The binder covers a patch of loops and neighbouring side chains on a bacterial flavodoxin-like domain-containing protein. One side of the patch is greasy, formed by the target's L61, F62, L63, I64 and L65. Beside it runs a loop from Y93 to G98, with exposed backbone groups, and then S99. The positively charged R102, K120, R122 and R129 lie around the edge.

Target sequence: MKKALVIYNSKTGKTKSFAENISNFLNENNIDAKAVSIIESKNDDVLNADYIFLGCWTSGLFLILQHPEKVWIEFANTLPDLKNKKVGLFTTYKLATGSMFRNMKKHLNGKIDDVLIEIKSRNNKLDTRNSEKILEFIK

The starting design is a three-helix minibinder of 74 residues: QSYEEALLVVRISKYLIEIQKKLIKLAEELEGEGKEEAEEAADRHEDVLDRFLELAEEYFKGYSEAEIEALERQ

Its second helix supplies the acidic E46, D50 and E57, which face the target's positive charges, while all three helices contribute nonpolar contacts. The structures and binding effects described here are plausible, but they are computed predictions, not measurements. Substituted residues always belong to the binder, and the residues they touch belong to the target.

The first variant is E65->M, in helix 3, where the glutamate only grazes the target's L61 and H67. It ranks about the same as the starting design. Methionine rests against the target's L61 and L65, a reasonable chemical match that brings no clear benefit.

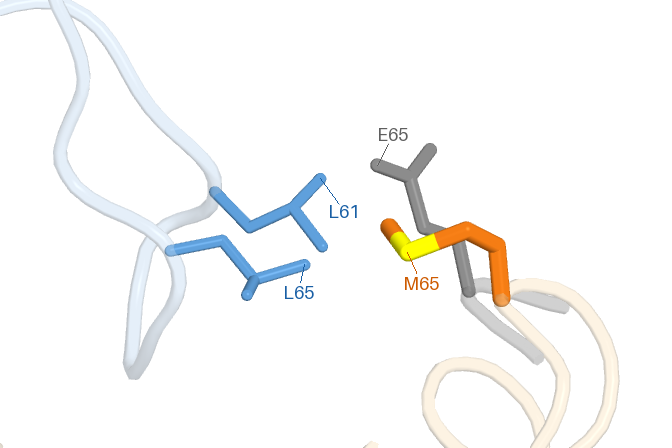
E65->M near the target's L61 and L65, with the old binder laid onto the new pose, the old side chain gray, the new one orange and target residues blue. Dashes in these pictures mark polar contacts in a single prediction; the text goes by what most predictions agree on, which may be fewer bonds.

F60->Y adds a hydroxyl to a helix 2 ring that leans on I64. The ranking holds steady. Tyrosine keeps that contact, so the hydroxyl appears to be tolerated without adding anything.

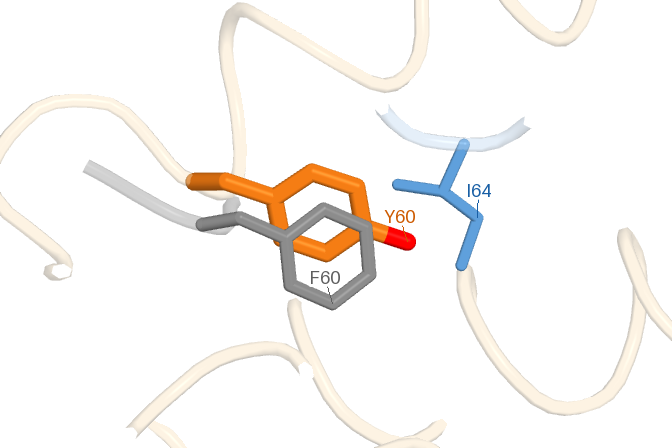
F60->Y beside the target's I64.

The next variant combines D43->E, E46->F, F60->Y and E69->D. D43 and E69 only brush R122 and L61, and F60 touches I64, but E46 lies against Y93, hydrogen-bonds to it and forms salt bridges with K120 and R122. This variant ranks worse, and its binding geometry is uncertain. F60->Y was harmless alone; the likeliest suspect is E46->F, since phenylalanine can make none of glutamate's polar bonds.

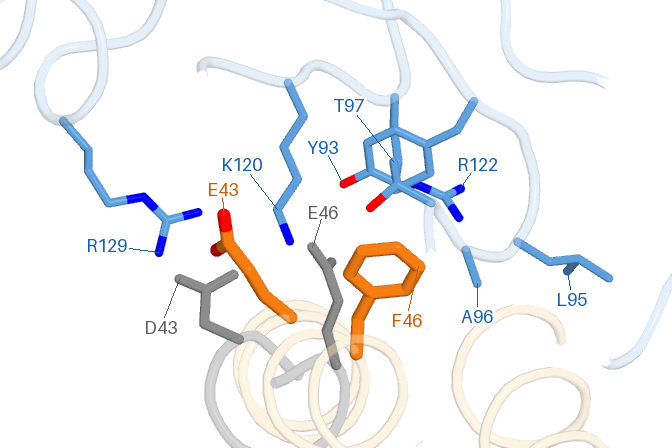
E46->F and D43->E, with target residues including Y93, K120, R122 and R129.

K14->N, L49->Y, E54->K and E72->D come together. K14 has no lasting partner, L49 sits on A96, E54 on G98 and S99, and E72 on F62. The result is level with the start. Y49 still covers A96, but N14 and K54 have no steady contacts and D72 hardly reaches F62. The binder's Q20 gains a hydrogen bond to the L95 backbone while its D50 loses one to the T97 backbone, so gains and losses may cancel.

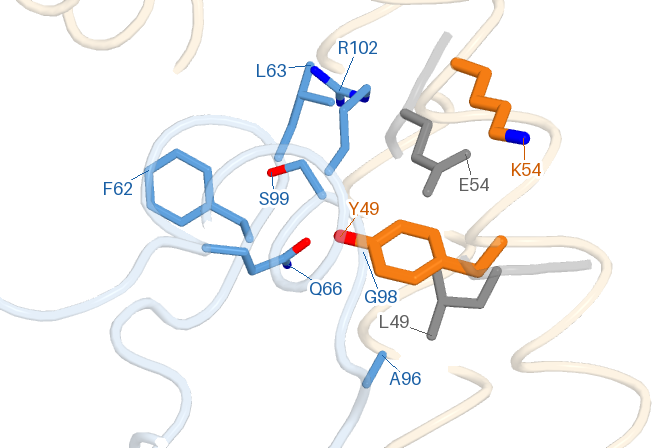
L49->Y and E54->K, with target residues including A96, G98, S99 and R102.

Another variant carries I17->N, E54->D, F60->L and I68->N. The original residues contact L63, the G98 and S99 pair, I64 and L65, respectively. It ranks worse, with no reliable placement on the target. Putting polar asparagines where two isoleucines met the greasy loop is a plausible cause, though the substitutions cannot be separated.

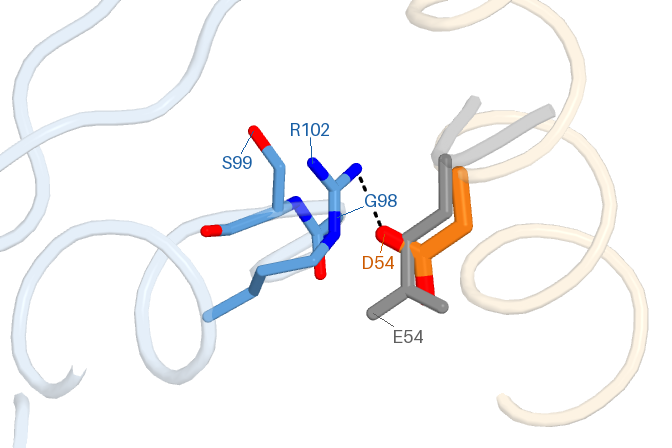
E54->D near the target's G98, S99 and R102.

E54->Y, on its own, replaces the glutamate lying over G98 and S99. The design ranks neither better nor worse. Y54 meets R102 through packing and a backbone hydrogen bond. Elsewhere on the binder, K14 reaches L63 and E57 settles against R102, but L53 leaves I64. The contacts seem to be rearranged for no net gain.

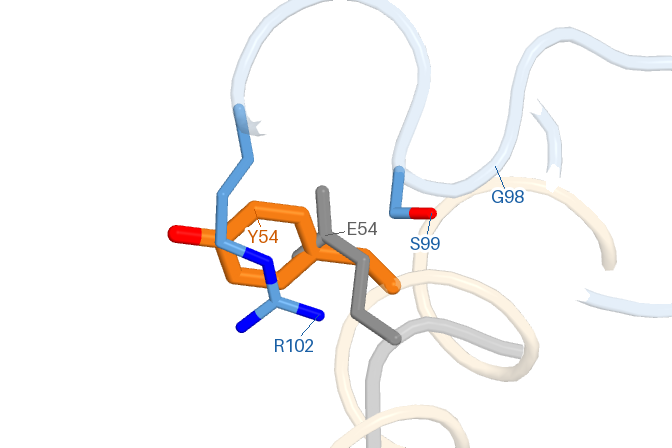
E54->Y with the target's G98, S99 and R102.

E65->Q removes the charge from the glutamate that skims L61 and H67. Again the ranking barely moves. Glutamine lies against L61, and together with the methionine result this suggests a permissive position.

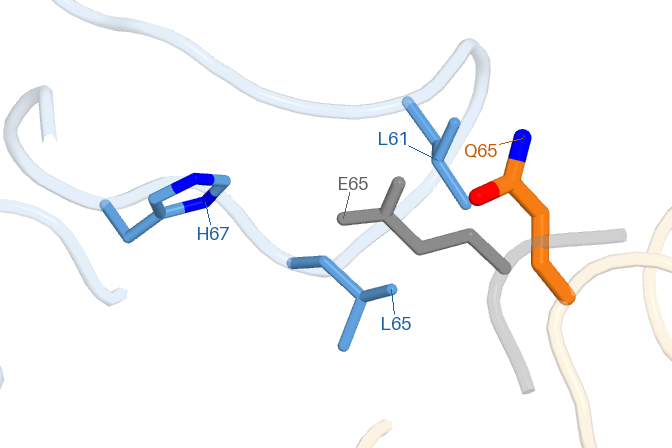
E65->Q near the target's L61, L65 and H67.

Next come K14->Q, K21->W, D43->E and E46->M. K14 is free of steady contacts, K21 rests on L95, D43 is just within reach of R122, and E46 bonds to Y93, K120 and R122. The combination ranks worse and cannot be placed with confidence. Losing the charge at 46 or adding a bulky tryptophan at 21 could be responsible, and D43->E is not cleared either.

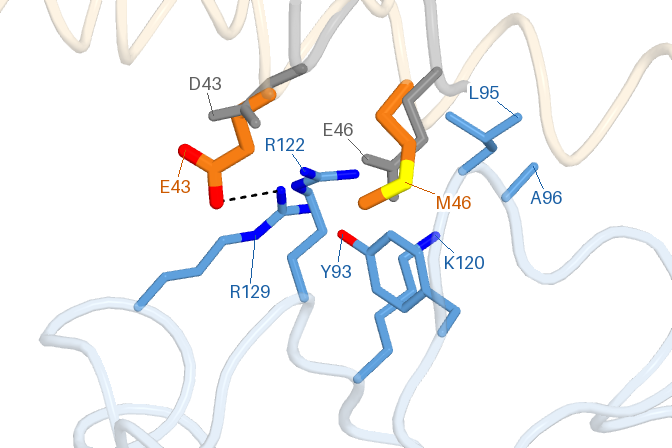
E46->M and D43->E, with target residues including Y93, K120, R122 and R129.

K14->F, I17->V, D43->A and E69->A alter the unengaged K14, the isoleucine on L63, and the acids that graze R122 and L61. This variant ranks about the same as the start. Its position on the target is uncertain, however, so the tie is weak evidence that these changes are harmless.

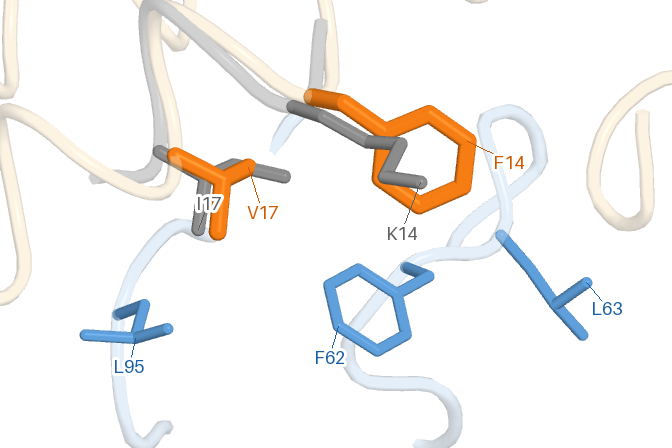
I17->V and K14->F near the target's F62, L63 and L95.

L53->V, E54->D, F60->M and E72->I all change interface residues: L53 touches I64 and G98, E54 touches G98 and S99, F60 meets I64, and E72 meets F62. The ranking is essentially unchanged. V53 now lies against L63, G98 and S99, D54 forms a salt bridge with R102, and M60 and I72 keep their predecessors' partners. The binder's S13, Q20 and L49 pick up contacts too, but its D50 loses its hydrogen bonds to T97 and its packing against G98, which may offset the gains.

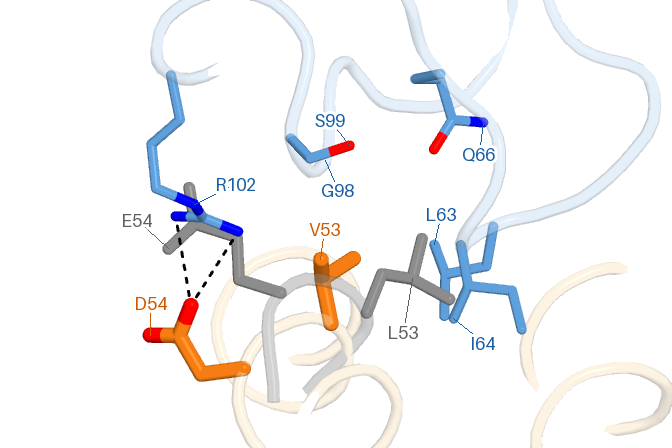
L53->V and E54->D, with target residues including L63, G98, S99 and R102.

K14->R, E46->M, E69->K and E72->P replace the free lysine, the glutamate bonded to Y93, K120 and R122, and the glutamates near L61 and F62. This variant also ties with the start. R14 stays unengaged, K69 only skims L61, P72 lets go of F62, and the binder's I68 loses the target's L65. M46 nestles against Y93, A96 and K120, while the binder's neighbouring D47 forms salt bridges with K120 and R129. Glutamate at 46 is therefore replaceable in this setting, perhaps because methionine is flexible and another acid takes over the charge pairing.

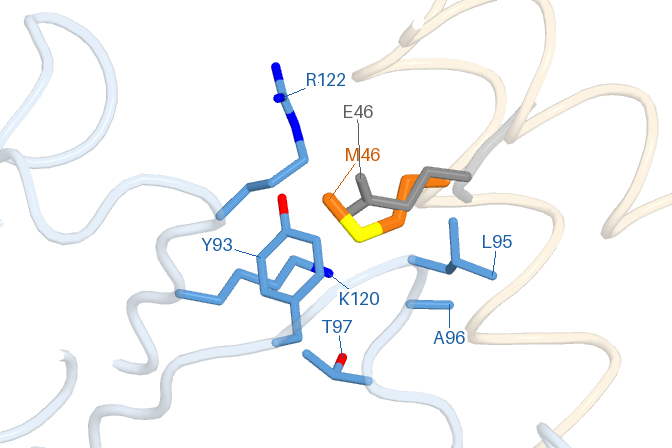
E46->M, with target residues including Y93, A96, K120 and R122.

E46->R, D50->L, L53->F and E57->K rewrite the middle of helix 2. E46 bonds to Y93, K120 and R122; D50 hydrogen-bonds to T97 and G98 and pairs with K120; L53 touches I64 and G98; and E57 pairs with R102. The variant ranks worse, leaving no dependable model of the complex. Three acids are gone and two positive charges now face a positive surface, so repulsion and lost bonds are likely explanations.

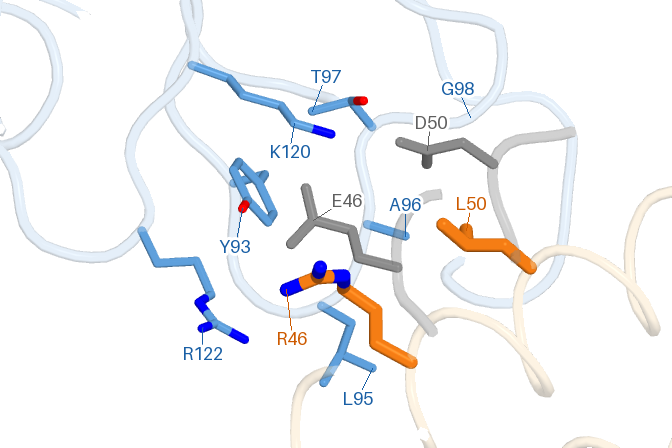
E46->R and D50->L, with target residues including Y93, T97, G98, K120 and R122.

The following variant has E5->S, A42->V, D43->Y and E57->D. E5 and A42 have no steady partners, D43 grazes R122, and E57 makes its salt bridge with R102. It ranks better and becomes the best design so far, so all four substitutions carry forward. S5 makes no lasting contact and V42 only brushes R122, but Y43 lies against R129 and hydrogen-bonds to it, and the binder's E40 gains a salt bridge to that arginine. The shorter D57 keeps R102, hydrogen-bonds to S99 and the backbone of the target's L65, and packs against that leucine. Either cluster of new contacts could explain the improvement.

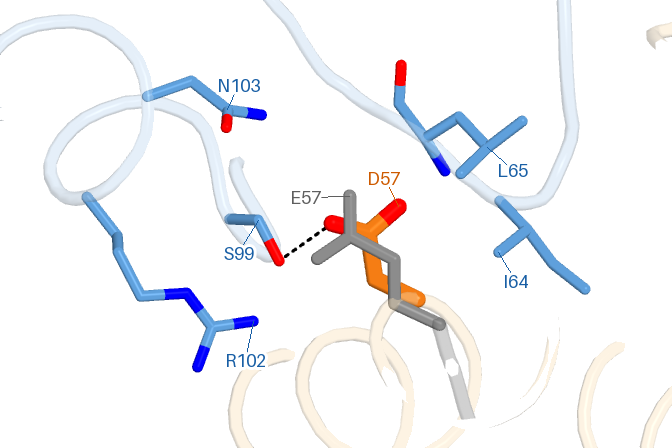
E57->D, with target residues including L65, S99 and R102.

On this new background, E46->Y alone replaces the glutamate that packs against and hydrogen-bonds to Y93 and pairs with K120. The design ranks far worse, and its docking becomes uncertain. Here the loss belongs to one substitution. Since methionine was tolerated in one combination, the cause may be a rigid, bulky ring as well as the missing charge.

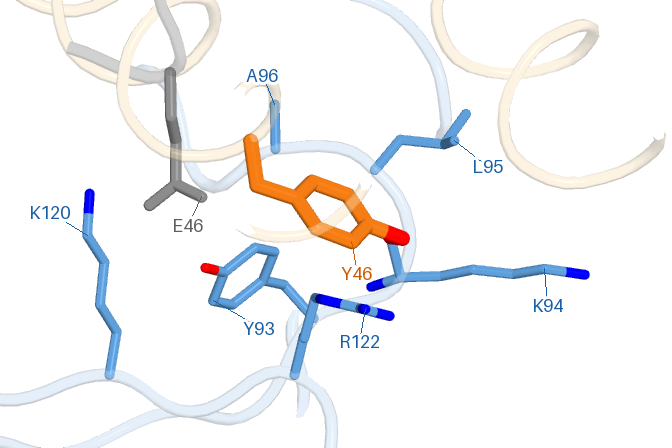
E46->Y, with target residues including Y93, K120 and R122.

I24->E, V42->D, E58->D and I68->L are tried together. In the best design so far, I24 rests against R122, V42 grazes it, E58 pairs with R102, and I68 touches the target's L65. The variant ranks worse, with no trustworthy arrangement to inspect. Adding acids near an arginine does not guarantee a gain, and lost nonpolar packing at 24 or a changed shape at 68 may be the cost.

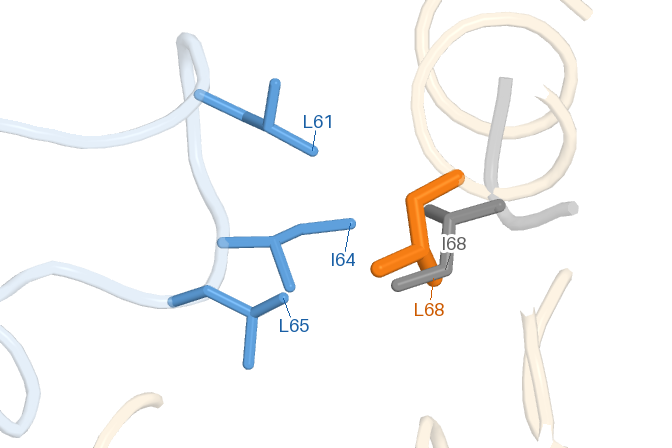
I68->L near the target's L61, I64 and L65.

E58->D by itself shortens the acid paired with R102. It ranks better and is kept in the best design so far. The salt bridge remains, so the contacts do not explain the gain, although a shorter side chain may give up less freedom on binding. The previous variant's loss probably came from its other substitutions.

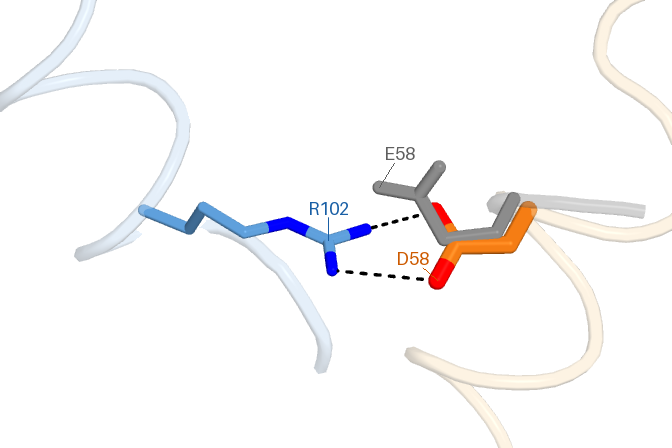
E58->D beside the target's R102.

I17->A, G34->A, F60->L and E72->L follow. I17 touches L63, G34 has no steady target contact, F60 sits on I64, and E72 on F62. This variant ranks far better, and all four pass into the best design so far. A17 now meets F62, L60 keeps I64, and L72 covers both L61 and F62. The binder's E54 gains packing against R102, while its D50 loses some contact with T97 but keeps its backbone hydrogen bonds. Leucine suits the greasy loop better than glutamate, and A34, still without a partner, may steady helix 2. No single substitution can take the credit, especially as F60->L also appeared in a variant that ranked worse.

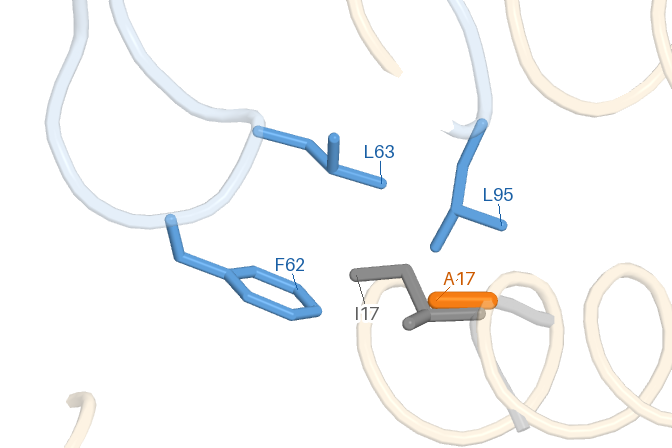
I17->A near the target's F62, L63 and L95.

Q20->E, I24->K, L49->T and D58->P change a glutamine that skims L95, the isoleucine on R122, the leucine on A96 and the aspartate paired with R102. The result ranks far worse, and no convincing complex emerges. Several causes are plausible: lysine brings a positive charge toward R122, threonine offers less nonpolar surface, and proline both removes a salt bridge and tends to disrupt a helix.

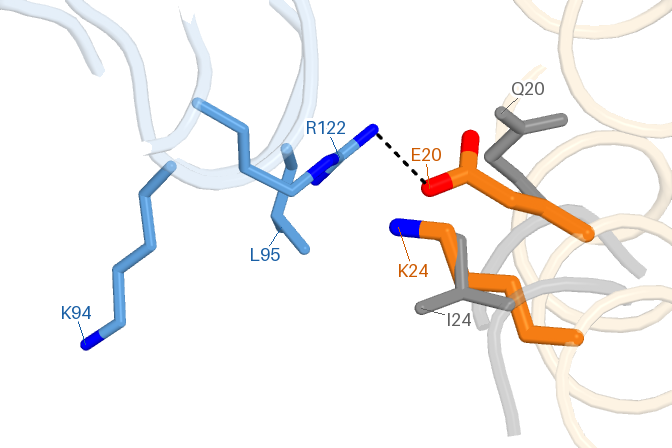
I24->K and Q20->E near the target's K94, L95 and R122.

E33->P changes a helix 2 residue with no steady target contact. It ranks on a par with the best design so far and is not adopted. P33 also stays clear of the target, and proline is probably easier to accommodate here, near the start of the helix.

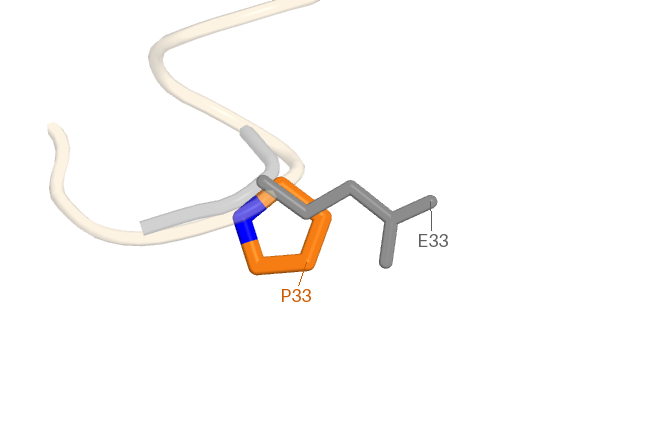
E33->P, with no target residue close enough to be drawn.

The best design overall carries E5->S, I17->A, G34->A, A42->V, D43->Y, E57->D, E58->D, F60->L and E72->L. It ranks far better than the start, and its interface is predicted with confidence.

Final sequence: QSYESALLVVRISKYLAEIQKKLIKLAEELEGEAKEEAEEAVYRHEDVLDRFLELADDYLKGYSEAEIEALLRQ

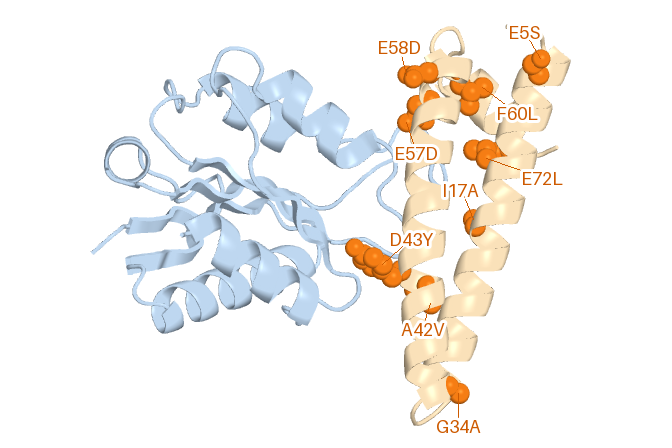
The whole final complex, with the target pale blue, the binder pale orange and side chains that differ from the start shown as orange spheres.

The predictions favor a binder with an acidic second helix flanked by nonpolar packing. Glutamate at 46 serves the target's Y93 and K120, and aspartate at 50 holds K120 and the T97 and G98 backbone. Short acids suit 57, which reaches S99 and the L65 backbone, and 58, which pairs with R102. The binder's E40 and Y43 together engage R129.

For the target's greasy loop, the favored design uses a small alanine at 17, leucines at 53, 60 and 72, and isoleucine at 68. The binder's K21, I24 and L49 cover L95, R122 and A96. Most of these preferences come from combined substitutions, while positions 54 and 65 accept varied side chains with little predicted effect.

The clearest thing to avoid is tyrosine at 46, and probably other aromatic rings there. More tentatively, the predictions disfavor positive charges at 24, 46 and 57, asparagine at 17 and 68, and proline within the stretch of helix 2 that contacts the target.